User: The target is S-adenosylhomocysteine hydrolase from Pseudomonadota, possibly a single domain: MKLEDRMIRSIKQRAGLVVLRADFSKMGSDSQVGRVLARFVEDGMLIRVSKGAFAKTRINKFTGKPTPAGTLEMIAAELFRKLKISVEPSSLVSEYNSGKSTQLPMGATVNTGRRRISRKVTVGNSTLTYEKNSRRAEV

The starting antibody Fv is: VH: QITLKESGPTLVKPTQTLTLTCTFSGFSLSTSDSAISWIRQPPGKALEWLASINSKDKKLNNPSLKSRLTVTKDTSKNQVVLTMTNMDPVDTATYYCARDLSIDGAVYKMDIWGQGTLVTVSS VL: DIQMTQSPSSLSTSVGDRVTITCRASQDIEVALAWYQQKPGKAPKLLIYAAAMLHSGVASRFSGSGSGTDFTFTISSLQPEDVATYFCQQTHFEADTFGQGTKLEIK

Predicted complex (target, then binder):
């Protein structure tokens, strides 16, 4: 079975939305895997969302064309879990969920605490924003 | 605040054409990546999706009803209009419009619904 | 055309109990499933989208899980205000399809 066919089978059998280049390190060389992943992006099977990270696609019901299979929030959450990077809900989301604010959160924002996270995560025209631990020392 | 409201006749005779208007405020289809969807619910029964129209004037119709349905929009008035031909007593239902919000082009959710309007089809 | 089958059709349980409702799709819909609450005389209210994402302003006792064809909706601790009918909806295919509903009552 060719490398491409093995990678397609692996992607279809995996739960979740996010595929890392590292997920295929045992299937072929970095250059071979990279070329196959680039082809999957060109063909619309995957979209590139971050360095070394891809998301699955689905067919949009209105356009009939490939679209991300999940939202930026969903993809970022899965990506950080796979990278073992801890993040928290944004302060606006936390305040809204606790009833401290009536302002609905907009966009995908995560709280990085005191950690330095600068990774760019993009889905379509949306880019993940980061909020540092501005609410520490709360009462 | 985002609101949707259905308006139109509440009583229609068999074979007549039903025209319902969804008027919404607090958002614009021309500036959002979302749709307005029409859904009906016969008394005591399940919800049935009828039709949708998105910001780019793409239209989807329930295939079991598609010859009877027309959906159009007037962006300047924040209105979406559903027309359903050849009404029959089995079409008696509460008719809803809802915002079918697109998130990143990937996921849709009907996050805001109108209160609904009961349309009775009888002689 | 895709069929959505909910189970059970009705459920009667006590305040504080854990409630589980299931929804089965006739075809693979990935995670494109939403859950709605509907009280008598009212429009449906969105609770959960994309199978497991809690809609803004919805209480954390509501949750969803599943992918593919089998989905579960859970209320961790039933409250009196949760008496309603609950519907699932697939949004994967062009023709959005709703389940028949599950009527939830308190004993």
């Amino acid at each position: 079975m060719k490398l491409e066919d093995r990678m397609i089978r692996s992607i279809k059998q995996r739960a979740g939305l996010v595929v890392l280049r590292a997920d295929f390190s045992k299937m072929g060389s970095d250059s071979q895997v990279g070329r196959v992943l680039a082809r999957f992006v060109e063909d619309g099977m995957l979209i590139r969302v971050s360095k070394g990270a891809f998301a699955k696609t689905r067919i949009n019901k209105f356009t009939g064309k490939p679209t991300p299979a999940g939202t930026l929030e969903m993809i970022a959450a899965e990506l950080f879990r796979k990278l073992k990077i801890s993040v928290e809900p944004s302060s606006l989301v936390s305040e809204y969920n606790s009833g401290k604010s009536t302002q609905l959160p907009m966009g995908a924002t995560v709280n990085t605490g005191r950690r330095r996270i600068s990774r760019k995560v993009t889905v379509g025209n949306s880019t993940l924003t980061y909020e540092k631990n501005s609410r520490r020392a709360e009462v | 605040q985002i609101t949707l409201k259905e308006s139109g006749p509440t009583l229609v005779k068999p074979t007549q054409t039903l025209t319902l208007t969804c008027t919404f405020s607090g958002f614009s289809l021309s500036t959002s990546d979302s749709a307005i969807s029409w859904i009906r619910q016969p008394p005591g029964k399940a919800l049935e999706w009828l039709a949708s129209i998105n910001s780019k004037d793409k239209k989807l119709n329930n295939p079991s009803l598609k010859s009877r349905l027309t959906v159009t929009k007037d962006t300047s008035k924040n209105q979406v209009v559903l027309t359903m031909t050849n009404m029959d007593p089995v079409d008696t239902a509460t008719y809803y419009c809802a915002r079918d919000l697109s998130i990143d082009g990937a996921v849709y959710k009907m996050d805001i619904w109108g209160q609904g309007t009961l349309v009775t089809v009888s002689s | 055309d895709i069929q959505m089958t909910q189970s059970p059709s009705s459920l009667s349980t006590s305040v504080g109990d854990r409630v589980t409702i299931t929804c089965r799709a006739s075809q693979d819909i990935e995670v494109a499933l939403a859950w709605y609450q509907q009280k008598p005389g009212k429009a449906p209210k969105l609770l959960i989208y994309a199978a497991a994402m809690l809609h803004s302003g919805v209480a954390s006792r509501f949750s969803g899980s599943g992918s593919g064809t089998d989905f579960t909706f859970t209320i961790s601790s039933l409250q009196p205000e949760d008496v309603a009918t609950y519907f699932c909806q697939q949004t994967h295919f062009e023709a959005d399809t709703f389940g028949q509903g599950t009527k939830l009552e308190i004993k």

Where does it sit?

Expert: VH CDR2 surrounds target F62, while VH CDR3 runs along N60, K61 and much of T67 to L72. VL reaches R58, K61, E73, M74 and Y96. Numbering is sequential along each chain, and residues without VH or VL are the target's. All structures and outcomes here are computed, not measured.

User: Does VH Y108W with VL S56K improve binding?

Expert: No, a regression is predicted. VH Y108 hydrogen-bonds to N60 and lies against K61 and F62, while VL S56 touches Y96. Tryptophan removes the hydroxyl and lysine adds charge, but the mutant has no reliable pose to show which matters.

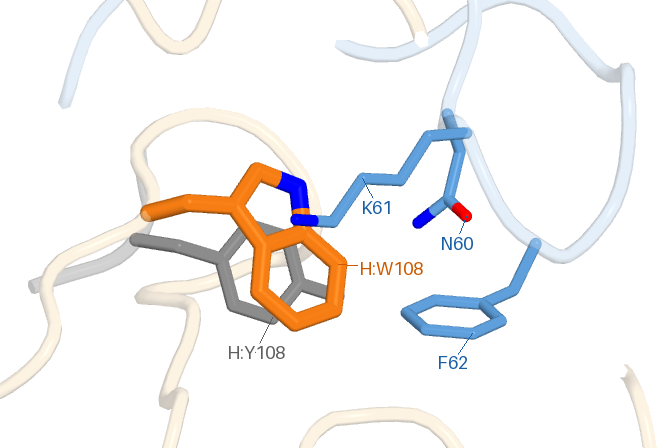
VH Y108W, with the old side chain gray, the new one orange, and target N60, K61 and F62 blue. In every panel, a dashed line is a polar contact in that particular model; the description keeps to bonds found in a majority of the models.

User: Is VH L60W with VH A106M an improvement or a regression?

Expert: A large predicted regression. VH L60 rests against K61 and F62, and VH A106 against P68 and G70. The mutant cannot be placed confidently, so crowding by the larger side chains is only a possibility.

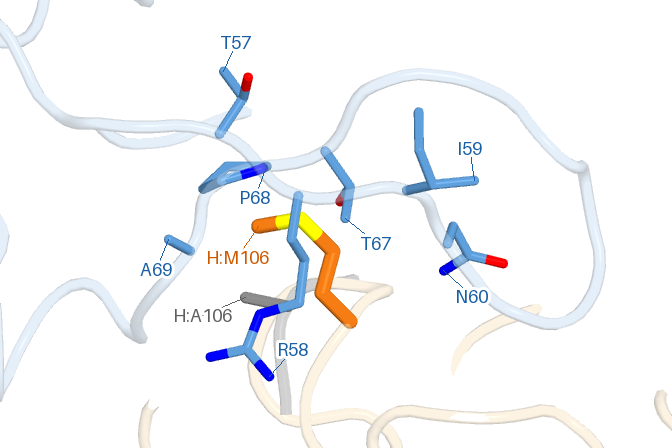
VH A106M laid onto the earlier pose, near target R58, N60, T67 and P68.

User: How do VH S55G, VH G105P and VH A106S affect the bound state?

Expert: It is strongly destabilised in the prediction. VH S55 has no steady contact, whereas the VH G105 backbone hydrogen-bonds to N60 and T67. Proline might distort that loop, though the mutant's pose is uncertain and no substitution is isolated.

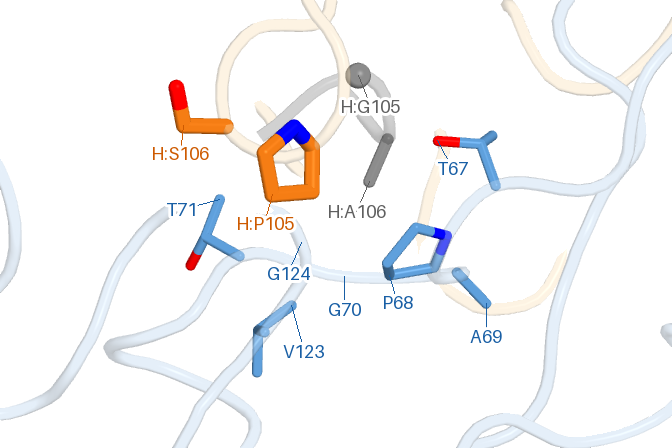
VH G105P and VH A106S beside target T67 to T71.

User: Do VH N54Y, VH G105L and VL V31Q make the binder stick better?

Expert: No, predicted binding is worse. VH Y54 keeps the F62 contact, and VL Q31 only grazes the target, as valine does. VH L105 loses glycine's backbone bonds, perhaps because leucine is less flexible. The VH D100 salt bridge to K61 and the VH D104 bond to S126 also disappear.

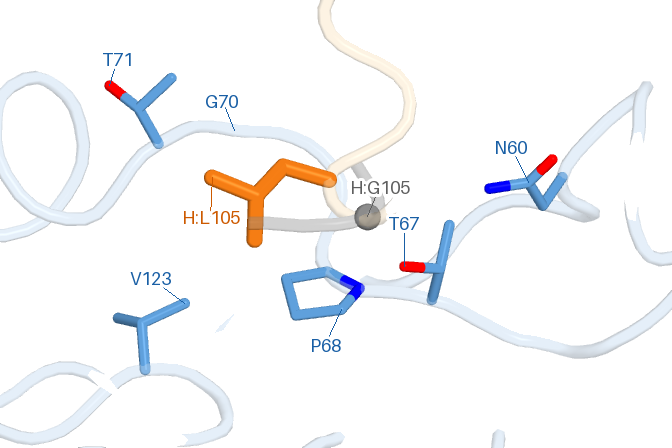
VH G105L near target N60, T67, P68 and T71.

User: Does the mutant with VH A106S and VL H92L bind more tightly or more loosely?

Expert: Far more loosely, by prediction. Serine adds polarity beside P68 and G70, and leucine replaces a histidine that just brushes R58. Without a dependable pose, the contacts leave this drop unexplained.

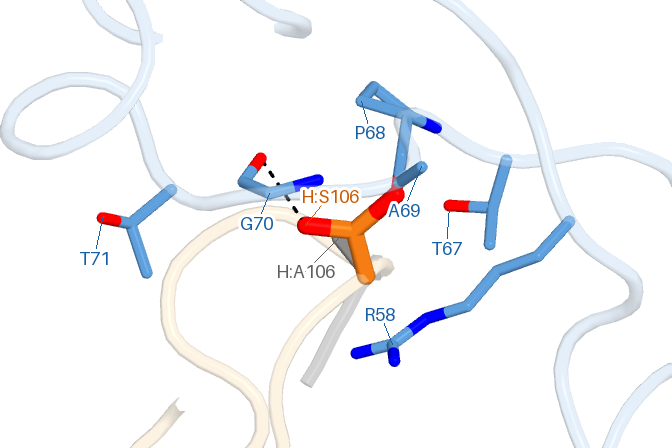
VH A106S near target R58, P68 and G70.

User: Do VH L60E, VH D104S and VL E30W represent an improvement?

Expert: No, a large regression is predicted, with no trustworthy pose. The substitutions put charge beside F62, shorten an aspartate that bonds to S126 and the L72 backbone, and remove the salt-bridge partner of R58. Any of these could contribute.

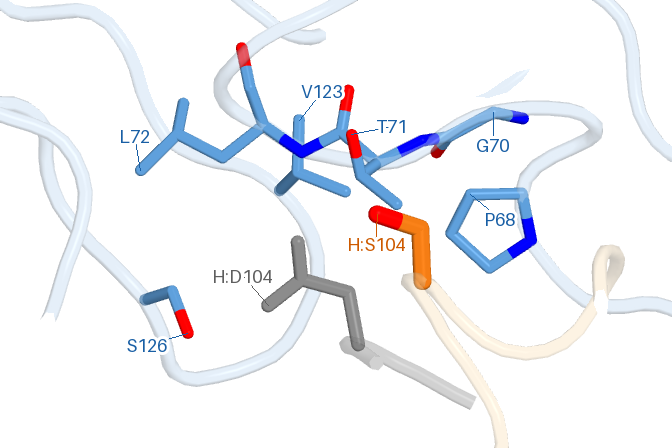
VH D104S laid onto the earlier pose, near target T71, L72 and S126.

User: Is combining VH L101A, VH V107F and VL A52S an improvement or a regression?

Expert: A predicted improvement, replacing the start as the best design so far. VH V107 touches only T71, while phenylalanine spreads across R58, A69, G70 and T71. The other two positions make no steady contact. The ring's wider coverage may outweigh losing the VH D100 bridge and the VL A50 contact with M74, although its effect is not isolated.

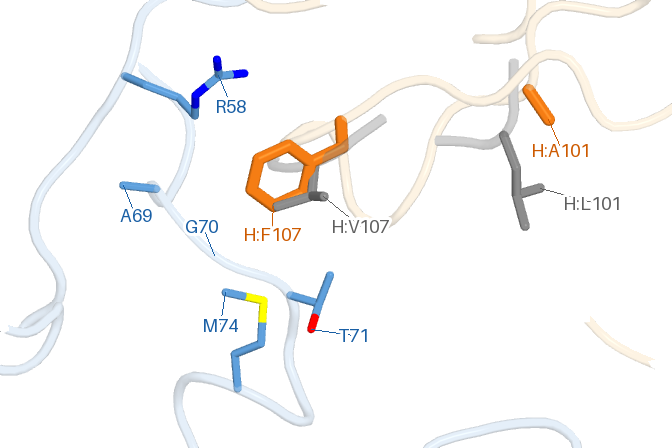
VH V107F and VH L101A, with target R58, A69, G70 and T71.

User: What do VH A106S, VH F107V and VL T91D do to the bound state?

Expert: Its predicted stability is about unchanged, so none is kept. Valine gives up the ring's packing, while serine adds a bond to the G70 backbone. VL D91 forms a salt bridge with R58 as VL E30 loses its own. Gains and losses may cancel.

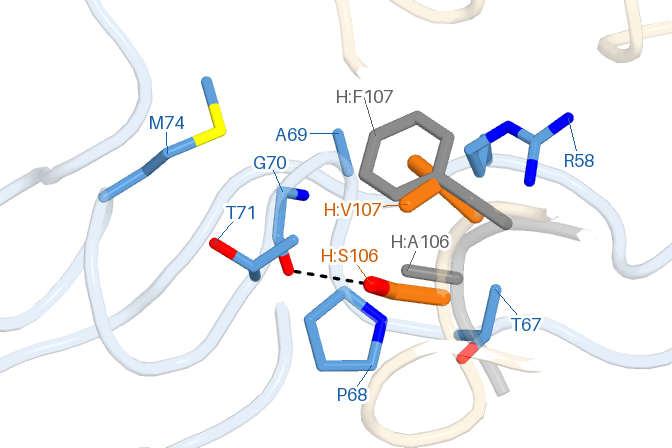
VH A106S and VH F107V near target R58, P68, G70 and T71.

User: Does VH A106S with VH M110F help the binder stick?

Expert: Yes, predicted binding improves, and both carry forward. Serine exchanges alanine's R58 and G70 contacts for hydrogen bonds to T67 and the P68 backbone. VH D100 regains K61, and VH D104 moves from L72 and S126 to G124 and N125. VH F110 has no steady target contact but might support the loop. Given the earlier serine mutants, any benefit from the hydroxyl seems to depend on context.

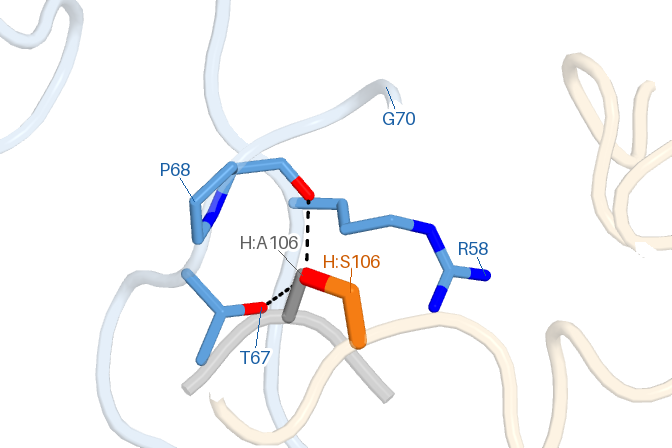
VH A106S with target R58, T67, P68 and G70.

User: With VL E30L and VL D96Q, is binding tighter or looser?

Expert: Tighter in the prediction, making this the best design so far. Salt bridges to R58 and K61 give way to glancing contacts. Meanwhile VH F107 shifts its packing to K61 and bonds to R58 through its backbone, and VH D104 recovers S126. That rearrangement may repay the loss, since exposed salt bridges often contribute little.

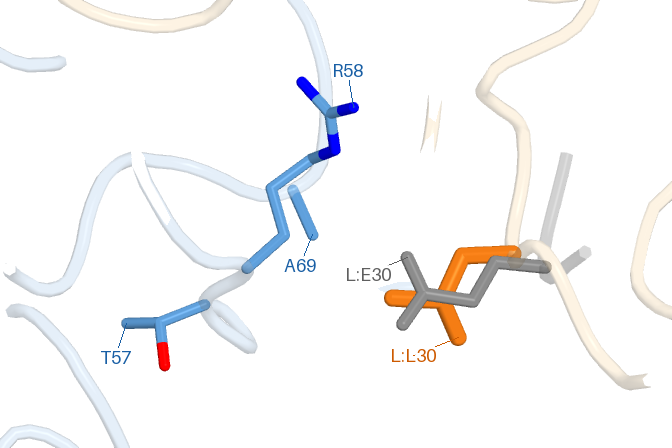
VL E30L beside target T57, R58 and A69.

User: Does VH G105M with VL A50S improve on that?

Expert: No, it is a predicted regression. Methionine reaches F62 but loses glycine's backbone bond to N60, and the VH D100 bridge breaks. VL S50 skims T71 and M74 just as alanine does, so the glycine substitution is the likelier cause.

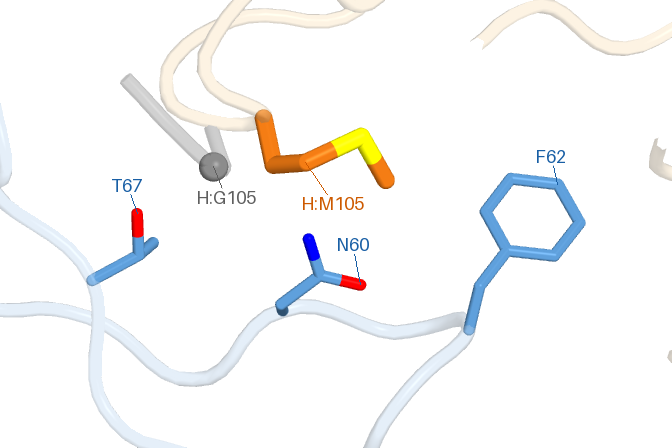
VH G105M near target N60, F62 and T67.

User: Is VH K58V with VH L60D a gain or a loss?

Expert: A large predicted loss. Both original side chains lie against F62, and VH L60 also touches K61. Shorter replacements, one acidic, plausibly strip nonpolar cover from the ring, though the mutant's pose is unresolved.

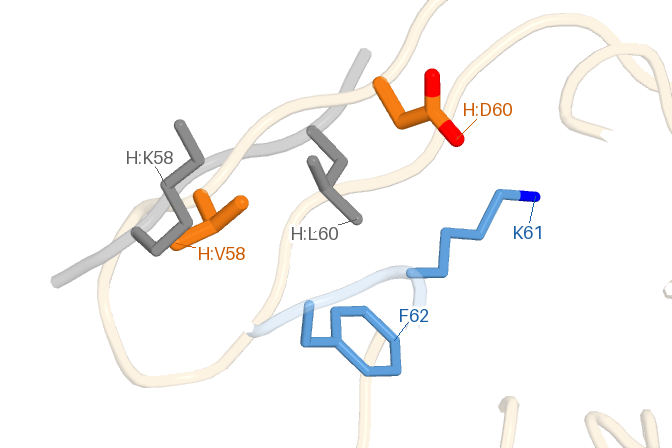
VH L60D and VH K58V beside target K61 and F62.

User: How does the bound state respond to VH D104L and VH F107W?

Expert: It is predicted to be greatly destabilised. Leucine cannot reproduce aspartate's hydrogen bonds to S126 and the N125 backbone. Tryptophan lies over R58 and A69 to T71 instead of K61 and F62, and VH S106 loses its T67 bond. Either substitution could be upsetting the loop.

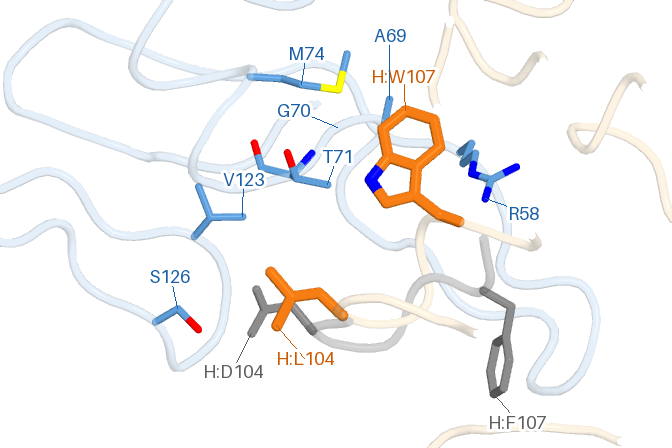
VH F107W and VH D104L near target R58, G70, T71 and S126.

User: Do VH D104S, VH F107I and VL H92L tighten or loosen binding?

Expert: They loosen it greatly in the prediction, and the pose shifts. Serine touches T71 but lacks aspartate's bonds, and isoleucine only brushes A69 and G70. VL L92 gains packing against R58, apparently too little to compensate.

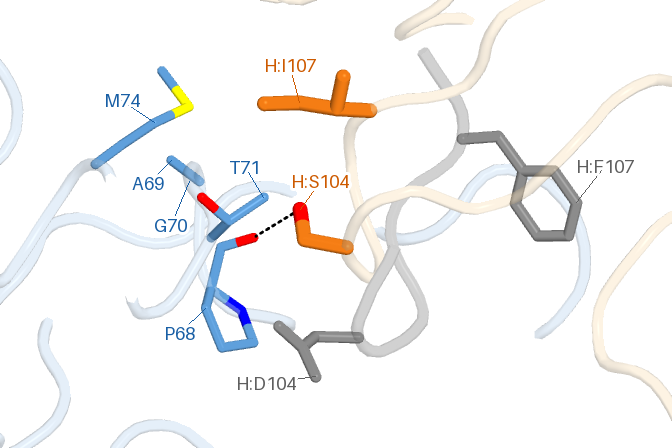
VH D104S and VH F107I, with the old binder laid onto the new pose, near target A69, G70 and T71.

User: Which design is best overall?

Expert: The one carrying VH L101A, VH A106S, VH V107F, VH M110F, VL E30L, VL A52S and VL D96Q. It is predicted to bind far better than the start, with a confidently modelled interface.

Its sequence is: VH: QITLKESGPTLVKPTQTLTLTCTFSGFSLSTSDSAISWIRQPPGKALEWLASINSKDKKLNNPSLKSRLTVTKDTSKNQVVLTMTNMDPVDTATYYCARDASIDGSFYKFDIWGQGTLVTVSS VL: DIQMTQSPSSLSTSVGDRVTITCRASQDILVALAWYQQKPGKAPKLLIYAASMLHSGVASRFSGSGSGTDFTFTISSLQPEDVATYFCQQTHFEAQTFGQGTKLEIK

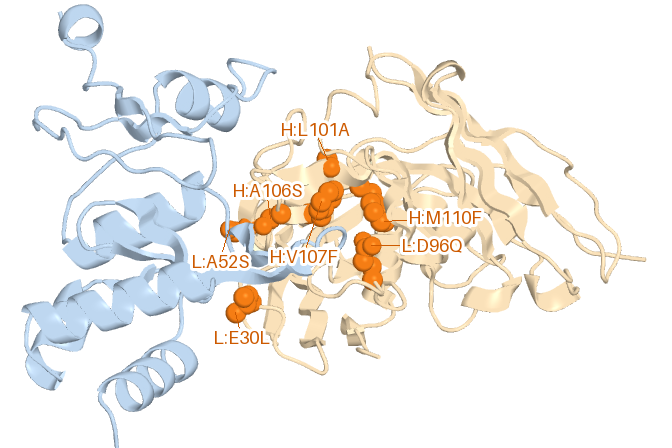
The final complex, with the target pale blue, the binder pale orange and the changed side chains as orange spheres.

User: What does this target want from a binder?

Expert: The predictions favor nonpolar cover for F62, from VH L60 and the long side chain of VH K58. In CDR3 they favor acidic VH D100 facing K61, hydrogen-bonding VH D104 beside N125 and S126, flexible VH G105, and aromatic VH F107 and VH Y108. Small, polar VH S106 is favored alongside VH F110. VL adds contacts around M74 and Y96, and its positions 30 and 96 need no charge.

They argue against replacing VH G105 or VH D104, putting acids or tryptophan at VH 60, and introducing VL H92L. Every mutant combines substitutions, so these single-position preferences remain inferences.